A nanobody against the toxin HigB-1

The starting design is a 125-residue nanobody that sits against the N-terminal region of its target, the plasmid maintenance system killer protein Toxin HigB-1 of Neisseria zoodegmatis. Every structure here is computed, and everything said about binding is prediction rather than measurement.

Target sequence: MIKSFKHKGLAIFFETGNKAGIQANHAEKLKLQLSALNRATSPRDVNAPGWQLHQLSGNLKDHWSIKVNGNWRITFRFNGNDVEVVDYQDYH

Starting nanobody: QVQLQESGGGLVQAGGSLRLSCAASGRTSSIKAMGWFRQAPGKEREFVATILLSSGITYYTDSVKGRFTISRDNAKNTVYLQMNSLKPDDTAVYYCAAQTFAYEGPLEEDDAAYWGQGTQVTVSS

The two are predicted to dock like this:
């Protein structure tokens, strides 16, 4: 399950569907990806075609990334079966 | 909706300790984070501490780090603020606040959906 967010707009969107804090044209894909993250128990559970799942490096080596659209990505960490520190950023 | 009730305020000497409680009642399943603000006389209300209820992750303003500890008892829908090594500058009305989303960061006034009535903490020198 998703336990925490590092992005306020994404947290509000996840809880309420309010799009004000996200890119509105990402809303349908973010809905699918957040639903998958909330059900996931390991990184492989979010390795869908086109999501480009990969592990981050350096001080973020316990973190994973999936592609939303363009340069936008969701990043997150597993703590056991739970997902934490879900972030949503434009990676130019 | 949700009601928040603070308790545990009072008068204490500098160097002393107090424990504040904030009990939530009503539709408490919507609450994802709880925290404390304080307002000293003649000052703006300032953030003190936050706890995410599901993960237990905490945040503190710099002036209370190492002295204050926020904790939760999810079975009782209650959060606590243990205040140690109290200073006269800690004198304020302490307000409990609740937020309906699990954002990792200090609770902001504009994001709080529910507020308690406040409890007075007075630290004498």
């Amino acid at each position: 399950m998703i336990k925490s967010f590092k992005h306020k707009g994404l947290a509000i969107f996840f809880e309420t569907g309010n799009k004000a804090g996200i890119q509105a044209n990402h809303a349908e894909k973010l809905k699918l990806q957040l639903s998958a993250l909330n059900r996931a128990t390991s990184p492989r559970d979010v390795n869908a075609p086109g999501w480009q799942l990969h592990q981050l490096s350096g001080n973020l080596k316990d973190h994973w990334s999936i592609k939303v659209n363009g340069n936008w990505r969701i990043t997150f960490r597993f703590n056991g079966n739970d997902v934490e520190v879900v972030d949503y950023q434009d990676y130019h | 909706q949700v009601q928040l009730q603070e308790s545990g305020g009072g008068l204490v000497q500098a160097g002393g300790s107090l424990r504040l409680s904030c009990a939530a009642s009503g539709r408490t399943s919507s609450i994802k984070a709880m925290g404390w603000f304080r307002q000293a006389p003649g000052k703006e209300r300032e953030f003190v501490a936050t706890i995410l209820l599901s993960s237990g992750i905490t945040y503190y303003t710099d002036s209370v780090k190492g002295r204050f500890t926020i904790s939760r008892d999810n079975a009782k829908n209650t959060v606590y603020l243990q205040m140690n090594s109290l200073k006269p500058d800690d004198t304020a009305v302490y307000y409990c606040a609740a937020q309906t989303f699990a954002y990792e960061g200090p609770l902001e006034e504009d994001d709080a959906a529910y507020w308690g009535q406040g409890t007075q903490v007075t630290v004498s020198s």

Numbering runs sequentially along each chain, not by an antibody scheme. CDR3 supplies most of the interface. Its Phe101 lies against a target helix, while Ala102, Tyr103 and Glu104 follow the preceding loop, with Ala102 and Glu104 hydrogen bonding backbone to backbone with the target's Phe5. The binder's Glu108 and Asp111 form salt bridges with target Lys8. From CDR1, Lys32 rests against target Glu15, and from CDR2, Ser54 hydrogen bonds to target Lys3.

The first round makes the substitution p.Thr100Ser in CDR3, where the threonine only grazes the target's Glu15. Predicted binding is essentially unchanged, and the starting design remains the running best. Serine makes the same glancing contact, so the threonine's methyl group seems to contribute little.

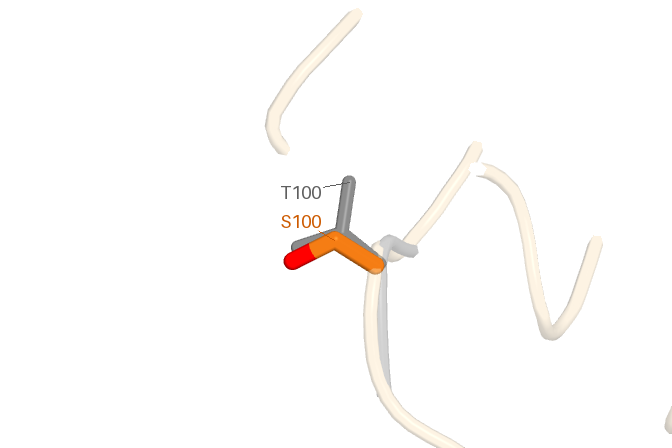
The substitution p.Thr100Ser, with no target residue near enough to draw; close-ups show the old side chain in gray, the new one in orange and target residues in blue. Here and below, any dashes link polar atoms that lie close in one sampled model; the description keeps to bonds found in a majority of the models.

Round two tries p.Tyr103Arg, replacing a ring that lies against the target's Lys6, His7 and Lys8. The variant comes out level in the prediction and is not kept. Arginine holds on to Lys8 alone, and the binder's Glu108 loses its salt bridge to that lysine. The long arginine stem may partly stand in for the ring, but the contacts do not explain why these losses cost so little.

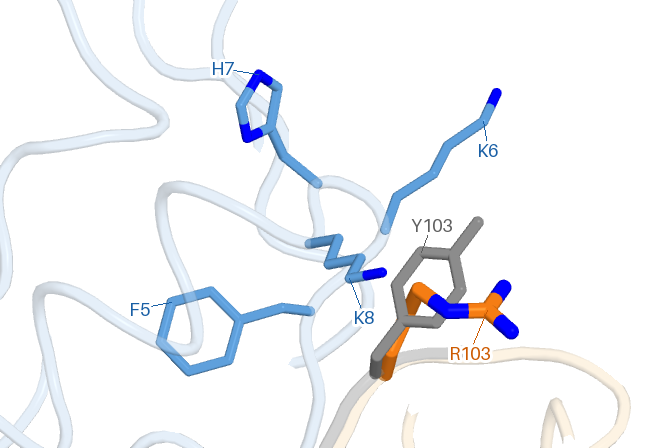
The substitution p.Tyr103Arg beside target Phe5, Lys6, His7 and Lys8.

Round three combines p.Ser54Arg, p.Ser55Glu and p.Tyr103Met. In CDR2, Ser54 hydrogen bonds to the target's Lys3 and Ser55 brushes it, while Tyr103 covers target residues 6 to 8. This design is expected to be a much weaker binder and is discarded. It cannot be placed reliably on the target, so there are no new contacts to read. Arginine near Lys3, crowding in CDR2 or loss of the ring could each contribute, and they cannot be separated.

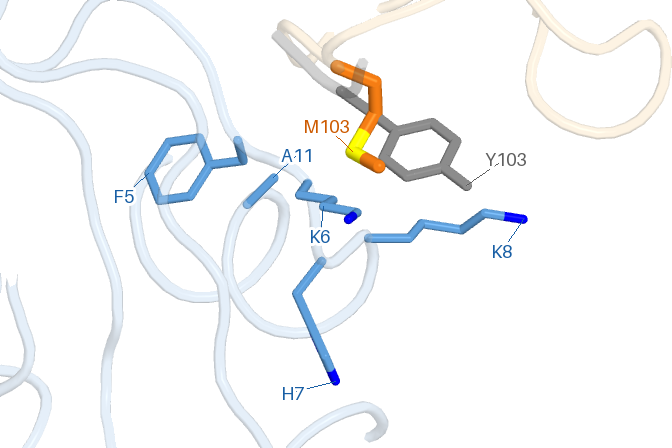
The substitution p.Tyr103Met with target Phe5, Lys6, His7, Lys8 and Ala11.

In round four, p.Glu104Tyr replaces a glutamate that hydrogen bonds to the target's Ser4 and lies against both Ser4 and Phe5. The substitution is predicted to destabilize the complex, so the starting design stands. Tyrosine preserves the backbone bond with Phe5 and leans on Lys6, but gives up the glutamate's other contacts. A large, rigid ring probably fits poorly against this stretch of loop.

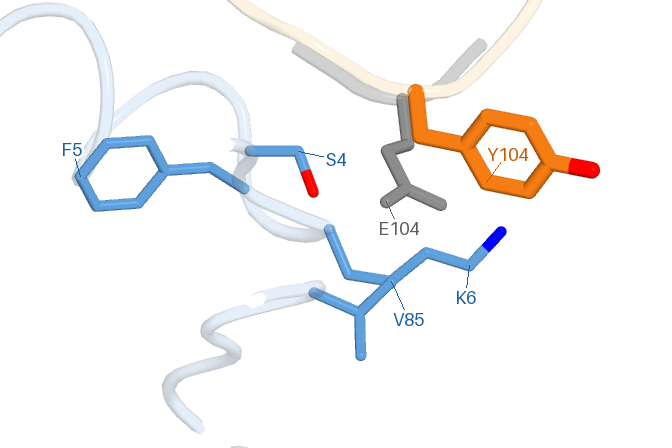
The substitution p.Glu104Tyr with target Ser4, Phe5, Lys6 and Val85.

Round five introduces p.Gln99Leu at a CDR3 position with no persistent target contact. Predicted binding is stronger, and this becomes the running best. Leucine makes no steady contact either, but the interface shifts. The binder's Leu52 now meets target Ser4, Glu104 leaves Ser4 for a salt bridge with target Lys6, and Glu108 loses its bridge to Lys8. The effect is presumably indirect, perhaps through how leucine supports the CDR3 loop.

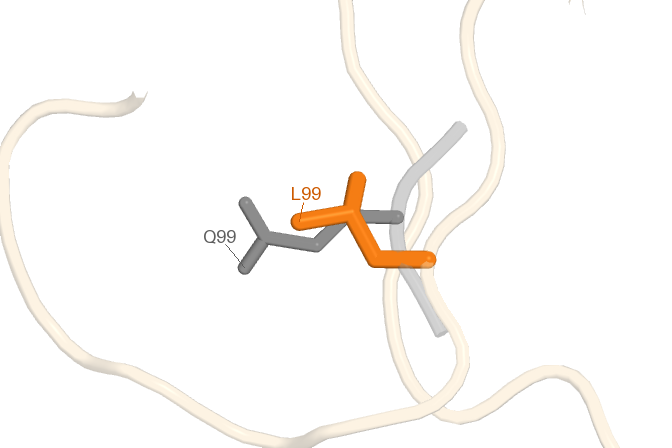
The substitution p.Gln99Leu, with no target residue close enough to be shown.

Round six brings together p.Ser54Asp, p.Ser55Gly and p.Phe101Ile. The serines are the pair beside the target's Lys3, and the phenylalanine spans Lys8, Ala11, Ile12 and Glu15 on the target helix. The prediction puts this design on a par with the running best, which stays. Asp54 forms a salt bridge with Lys3, and Gly55 has no lasting contact. Ile101 keeps the helix contacts except Lys8, and the binder's Lys32 leaves Glu15. Gains and losses may cancel, though isoleucine appears tolerable on the helix in this combination.

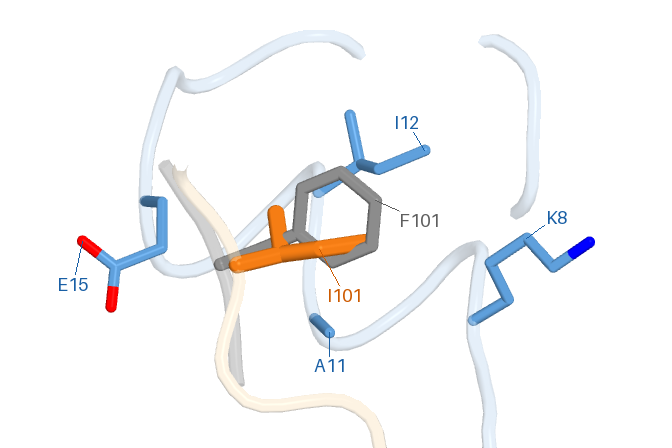
The substitution p.Phe101Ile against target Lys8, Ala11, Ile12 and Glu15.

Round seven returns to p.Thr100Ser, now with Leu99 next door and the threonine still just reaching the target's Glu15. Predicted binding hardly moves, and the substitution is not adopted. Serine skims target Glu15 and Thr16, and the binder's Glu104 regains its hydrogen bond to Ser4. These adjustments seem too minor to matter.

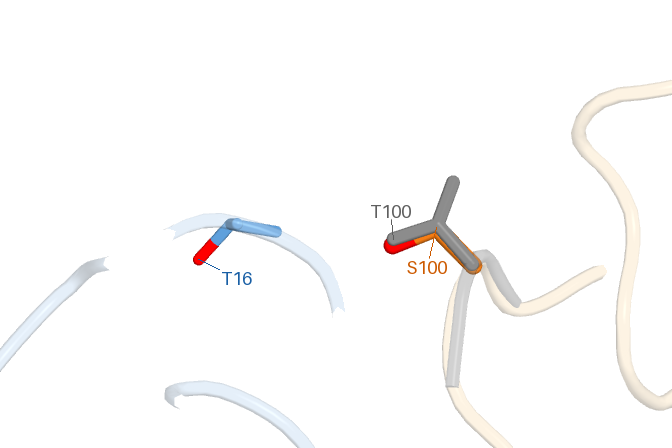
The substitution p.Thr100Ser near target Thr16.

Round eight combines p.Ser54Gly, p.Thr100Ser and p.Glu104Ile. Going in, Ser54 hydrogen bonds to target Lys3, Thr100 grazes Glu15, and Glu104 has its backbone bond with Phe5 and its salt bridge with Lys6. The design comes out ahead in the prediction, and all three substitutions are carried forward. Gly54 lets go of Lys3, Ser100 still grazes Glu15, and Ile104 lies against Ser4 and Lys6 with the backbone bond intact. A compact hydrophobic side chain may gain more here than an exposed salt bridge offers. Ser100 was neutral alone, but the credit cannot be divided between Gly54 and Ile104.

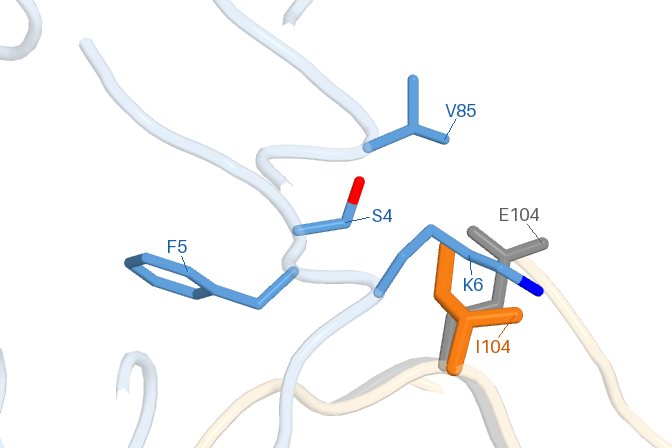
The substitution p.Glu104Ile with target Ser4, Phe5, Lys6 and Val85.

Round nine tests p.Tyr103Glu, again at the ring covering the target's Lys6, His7 and Lys8. Predicted binding is far weaker, and the tyrosine stays. No dependable binding arrangement emerges for the variant. An acid might look well matched to two lysines, but since arginine was tolerated earlier, the site may instead need a long or broad side chain to lie along the loop. Glutamate offers little such surface and adds negative charge to an already acidic CDR3.

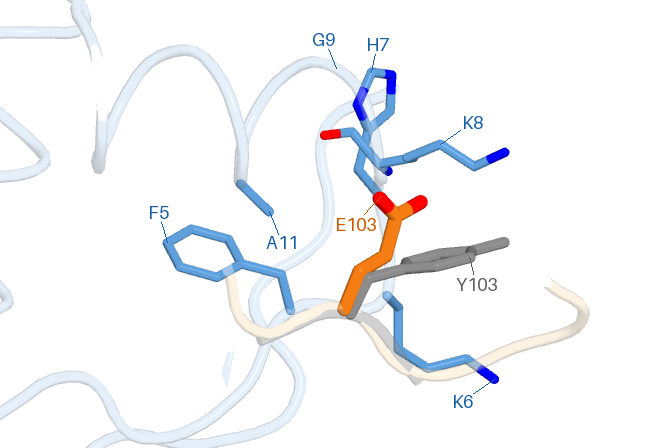
The substitution p.Tyr103Glu, laid onto the earlier design's pose, with target Phe5, Lys6, His7, Lys8, Gly9 and Ala11.

Round ten makes p.Leu52Ile in CDR2, where the leucine rests on the target's Ser4. The substitution is predicted to stabilize the complex and joins the running best. Isoleucine itself only brushes target Lys3 and Ser4, but the binder's Ile104 gains contact with Phe5. Moving the side-chain branch closer to the backbone may let CDR3 settle more closely against the target loop.

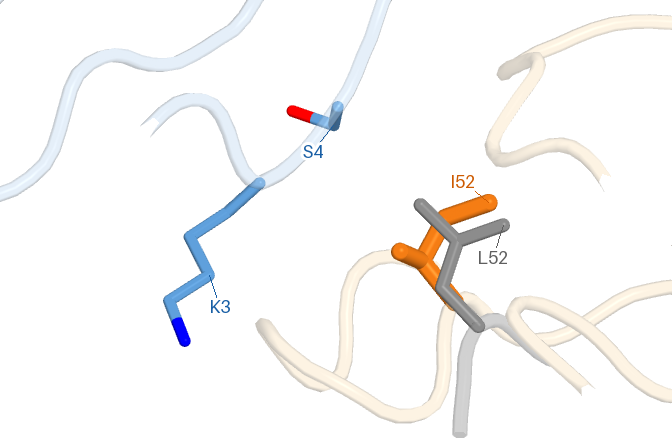
The substitution p.Leu52Ile beside target Lys3 and Ser4.

In round eleven, p.Ala102Arg enlarges a residue whose contact is its backbone hydrogen bond with the target's Phe5. The variant falls behind in the prediction and is dropped. Arginine keeps that bond, adds one to the backbone of target Ile2 and forms a salt bridge with Glu15, while Ile104 loses its side-chain contact with Phe5. The new polar interactions probably fail to repay the cost of confining a long, charged side chain where the backbones meet.

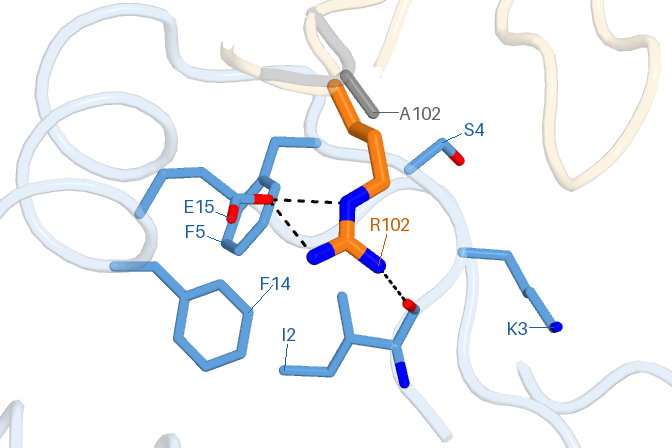
The substitution p.Ala102Arg among target Ile2, Lys3, Ser4, Phe5, Phe14 and Glu15.

Round twelve tries p.Phe101His, at the ring that sits on the target's Lys8, Ala11, Ile12 and Glu15. The result is expected to be a far weaker binder, so phenylalanine is retained. Histidine reaches only Ala11 and Ile12. Isoleucine also had a shorter reach in round six without a comparable penalty, albeit alongside other substitutions, which suggests that the main trouble is a polar ring on a hydrophobic patch.

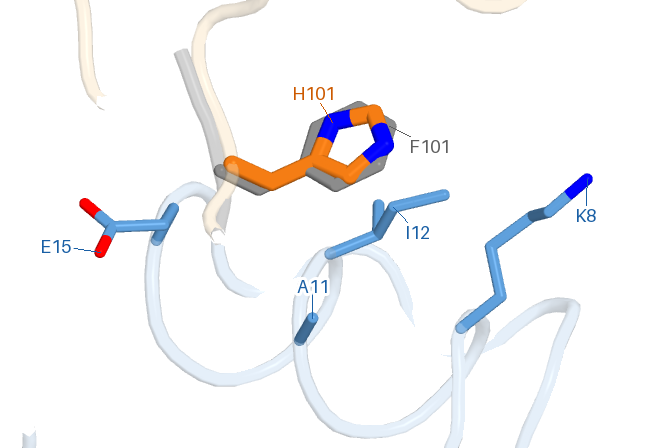
The substitution p.Phe101His against target Lys8, Ala11, Ile12 and Glu15.

Round thirteen makes p.Glu108Gly in CDR3, where the glutamate by now has only a marginal contact with the target's Lys8. Predicted binding is about the same, and the running best is unchanged. Glycine still skims Lys8, while the binder's Phe101 slips off Glu15 and Ile104 loses its side-chain contact with Phe5. With its salt bridge already gone, the glutamate apparently has little left to contribute.

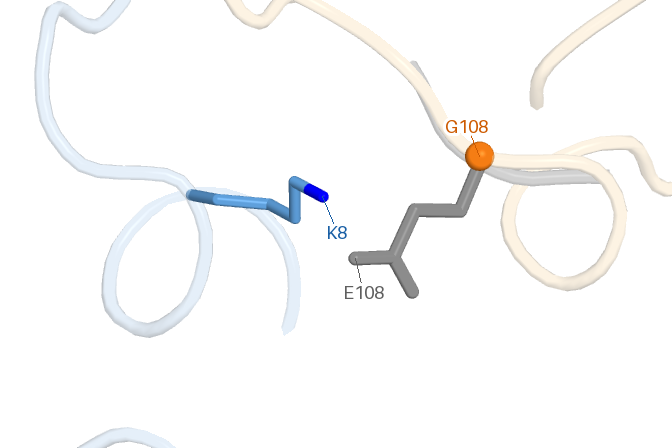
The substitution p.Glu108Gly near target Lys8.

Round fourteen puts p.Glu108Thr at the same position on the fringe of target Lys8. It comes out neither ahead nor behind in the prediction, and Glu108 remains. Threonine touches the lysine just as lightly, and Phe101 again loses Glu15. The position seems indifferent to these changes in size and charge.

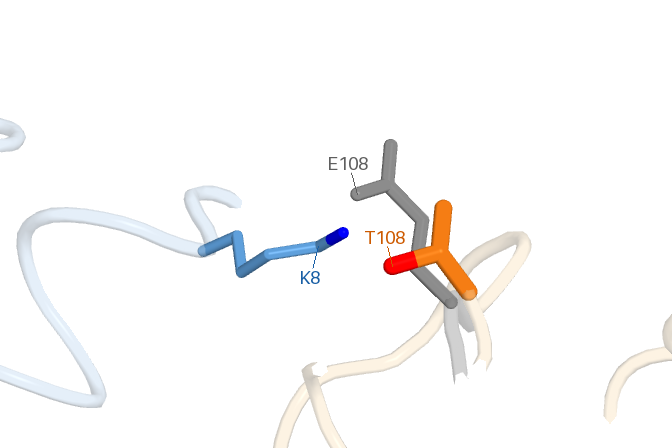
The substitution p.Glu108Thr near target Lys8.

Round fifteen introduces p.Ser55Tyr in CDR2, where the serine now lies just within reach of the target's Ser4 and Glu84. It is predicted to destabilize the complex severely and is not kept. Tyrosine presses against target Lys3, and Ile104 loses its side-chain contact with Phe5. That loss was harmless in round thirteen, so the likelier cause is too much bulk between CDR2 and the target.

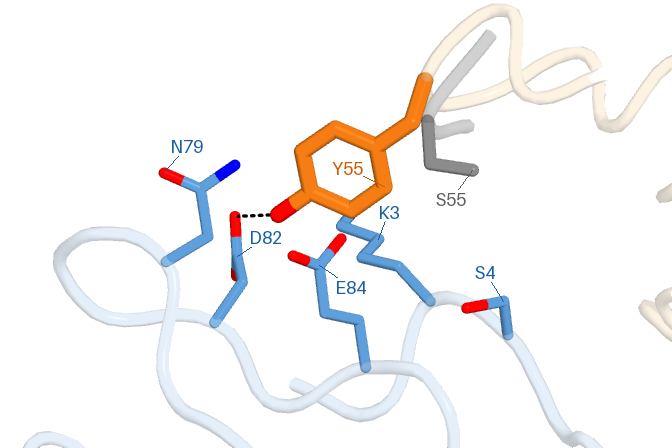
The substitution p.Ser55Tyr with target Lys3, Ser4, Asn79, Asp82 and Glu84.

In round sixteen, p.Ala102Lys revisits the alanine whose backbone pairs with the target's Phe5. Predicted binding is weaker, and alanine stays. Like arginine, lysine keeps the pairing, hydrogen bonds to the backbone of target Ile2 and costs Ile104 its side-chain contact with Phe5, though it makes no bridge to Glu15. Both results suggest that a long, basic side chain is awkward to accommodate here.

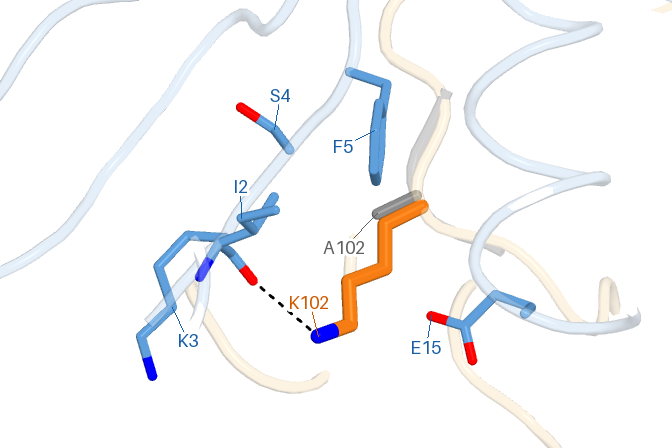
The substitution p.Ala102Lys among target Ile2, Lys3, Ser4, Phe5 and Glu15.

Round seventeen tests p.Ile104Arg, replacing a side chain that nestles against the target's Ser4, Phe5 and Lys6. The variant comes out far behind in the prediction and is set aside. Only the backbone bond with Phe5 survives. Arginine loses the close fit and brings a positive charge near Lys6, where it is probably repelled. Taken with tyrosine's result, this points to a preference for a compact side chain.

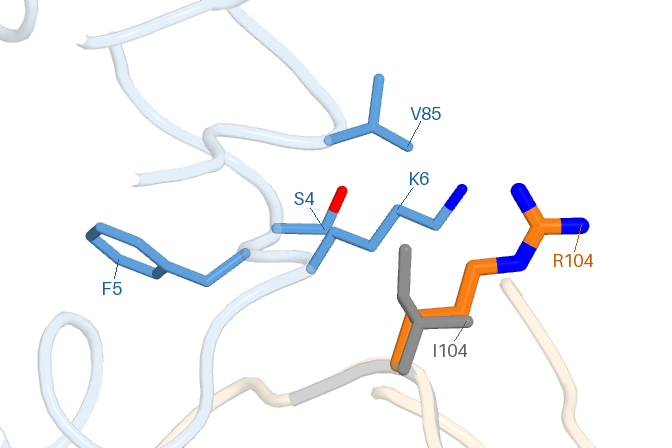
The substitution p.Ile104Arg with target Ser4, Phe5, Lys6 and Val85.

Round eighteen makes p.Ser55Gly on its own, removing the side chain that brushes the target's Ser4 and Glu84. This design is expected to be a stronger binder and becomes the running best. Glycine retains only a faint contact with Glu84, and Phe101 loses Glu15, so the contacts do not account for the gain. Glycine may relieve crowding or ease the CDR2 turn. That would fit tyrosine's penalty, and the other substitutions in round six could have masked such a benefit.

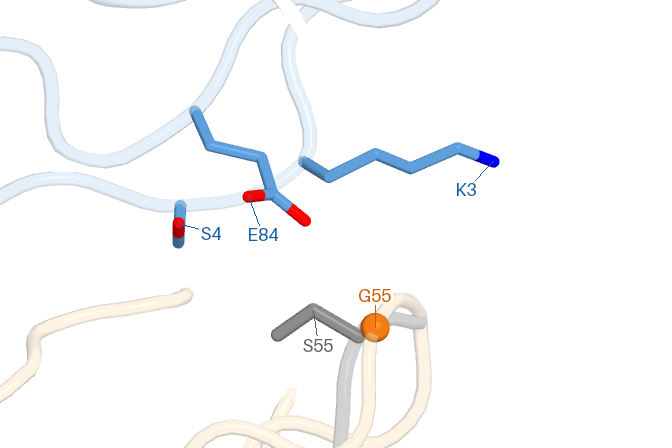
The substitution p.Ser55Gly with target Lys3, Ser4 and Glu84.

This design is the best overall, carrying p.Leu52Ile, p.Ser54Gly, p.Ser55Gly, p.Gln99Leu, p.Thr100Ser and p.Glu104Ile. Its predicted binding is much stronger than that of the starting design, and its interface is modelled with confidence.

Final nanobody: QVQLQESGGGLVQAGGSLRLSCAASGRTSSIKAMGWFRQAPGKEREFVATIILGGGITYYTDSVKGRFTISRDNAKNTVYLQMNSLKPDDTAVYYCAALSFAYIGPLEEDDAAYWGQGTQVTVSS

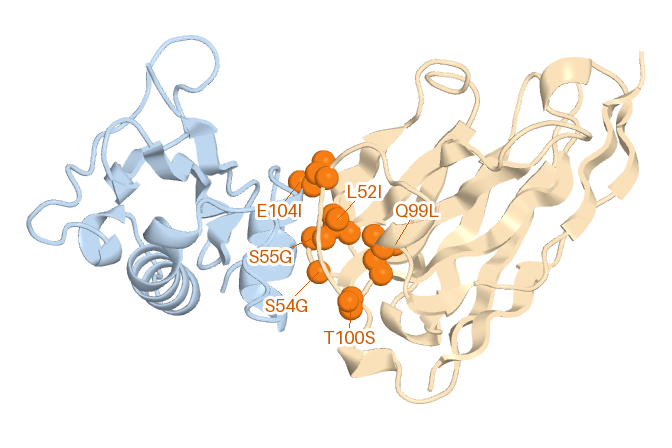
The whole final complex, with the target in pale blue, the binder in pale orange and side chains that differ from the start as orange spheres.

The predictions favor a binder whose CDR3 pairs its backbone with the target's Phe5 through positions 102 and 104, with close-fitting side chains around that pairing. Position 101 needs a hydrophobic residue, with phenylalanine covering target Lys8, Ala11 and Ile12. Position 102 does best as a small alanine, and 103 suits a broad side chain such as tyrosine along Lys6, His7 and Lys8. At 104, the compact isoleucine of the final design fits against Ser4, Phe5, Lys6 and Val85. The binder's Asp111 keeps its salt bridge to Lys8 and Lys32 its contact with Glu15, though neither was varied.

Around this core, the predictions favor leucine at 99, isoleucine at 52 against target Ser4, and minimal bulk in CDR2, with glycine at 55 better supported than glycine at 54. Positions 100 and 108 tolerate the substitutions tried. The things to avoid are a polar ring at 101, long basic residues at 102, glutamate at 103, tyrosine or arginine at 104, and a bulky ring at 55. On this target, added salt bridges and hydrogen bonds are a poor guide to predicted binding, and snug fit appears to count for more.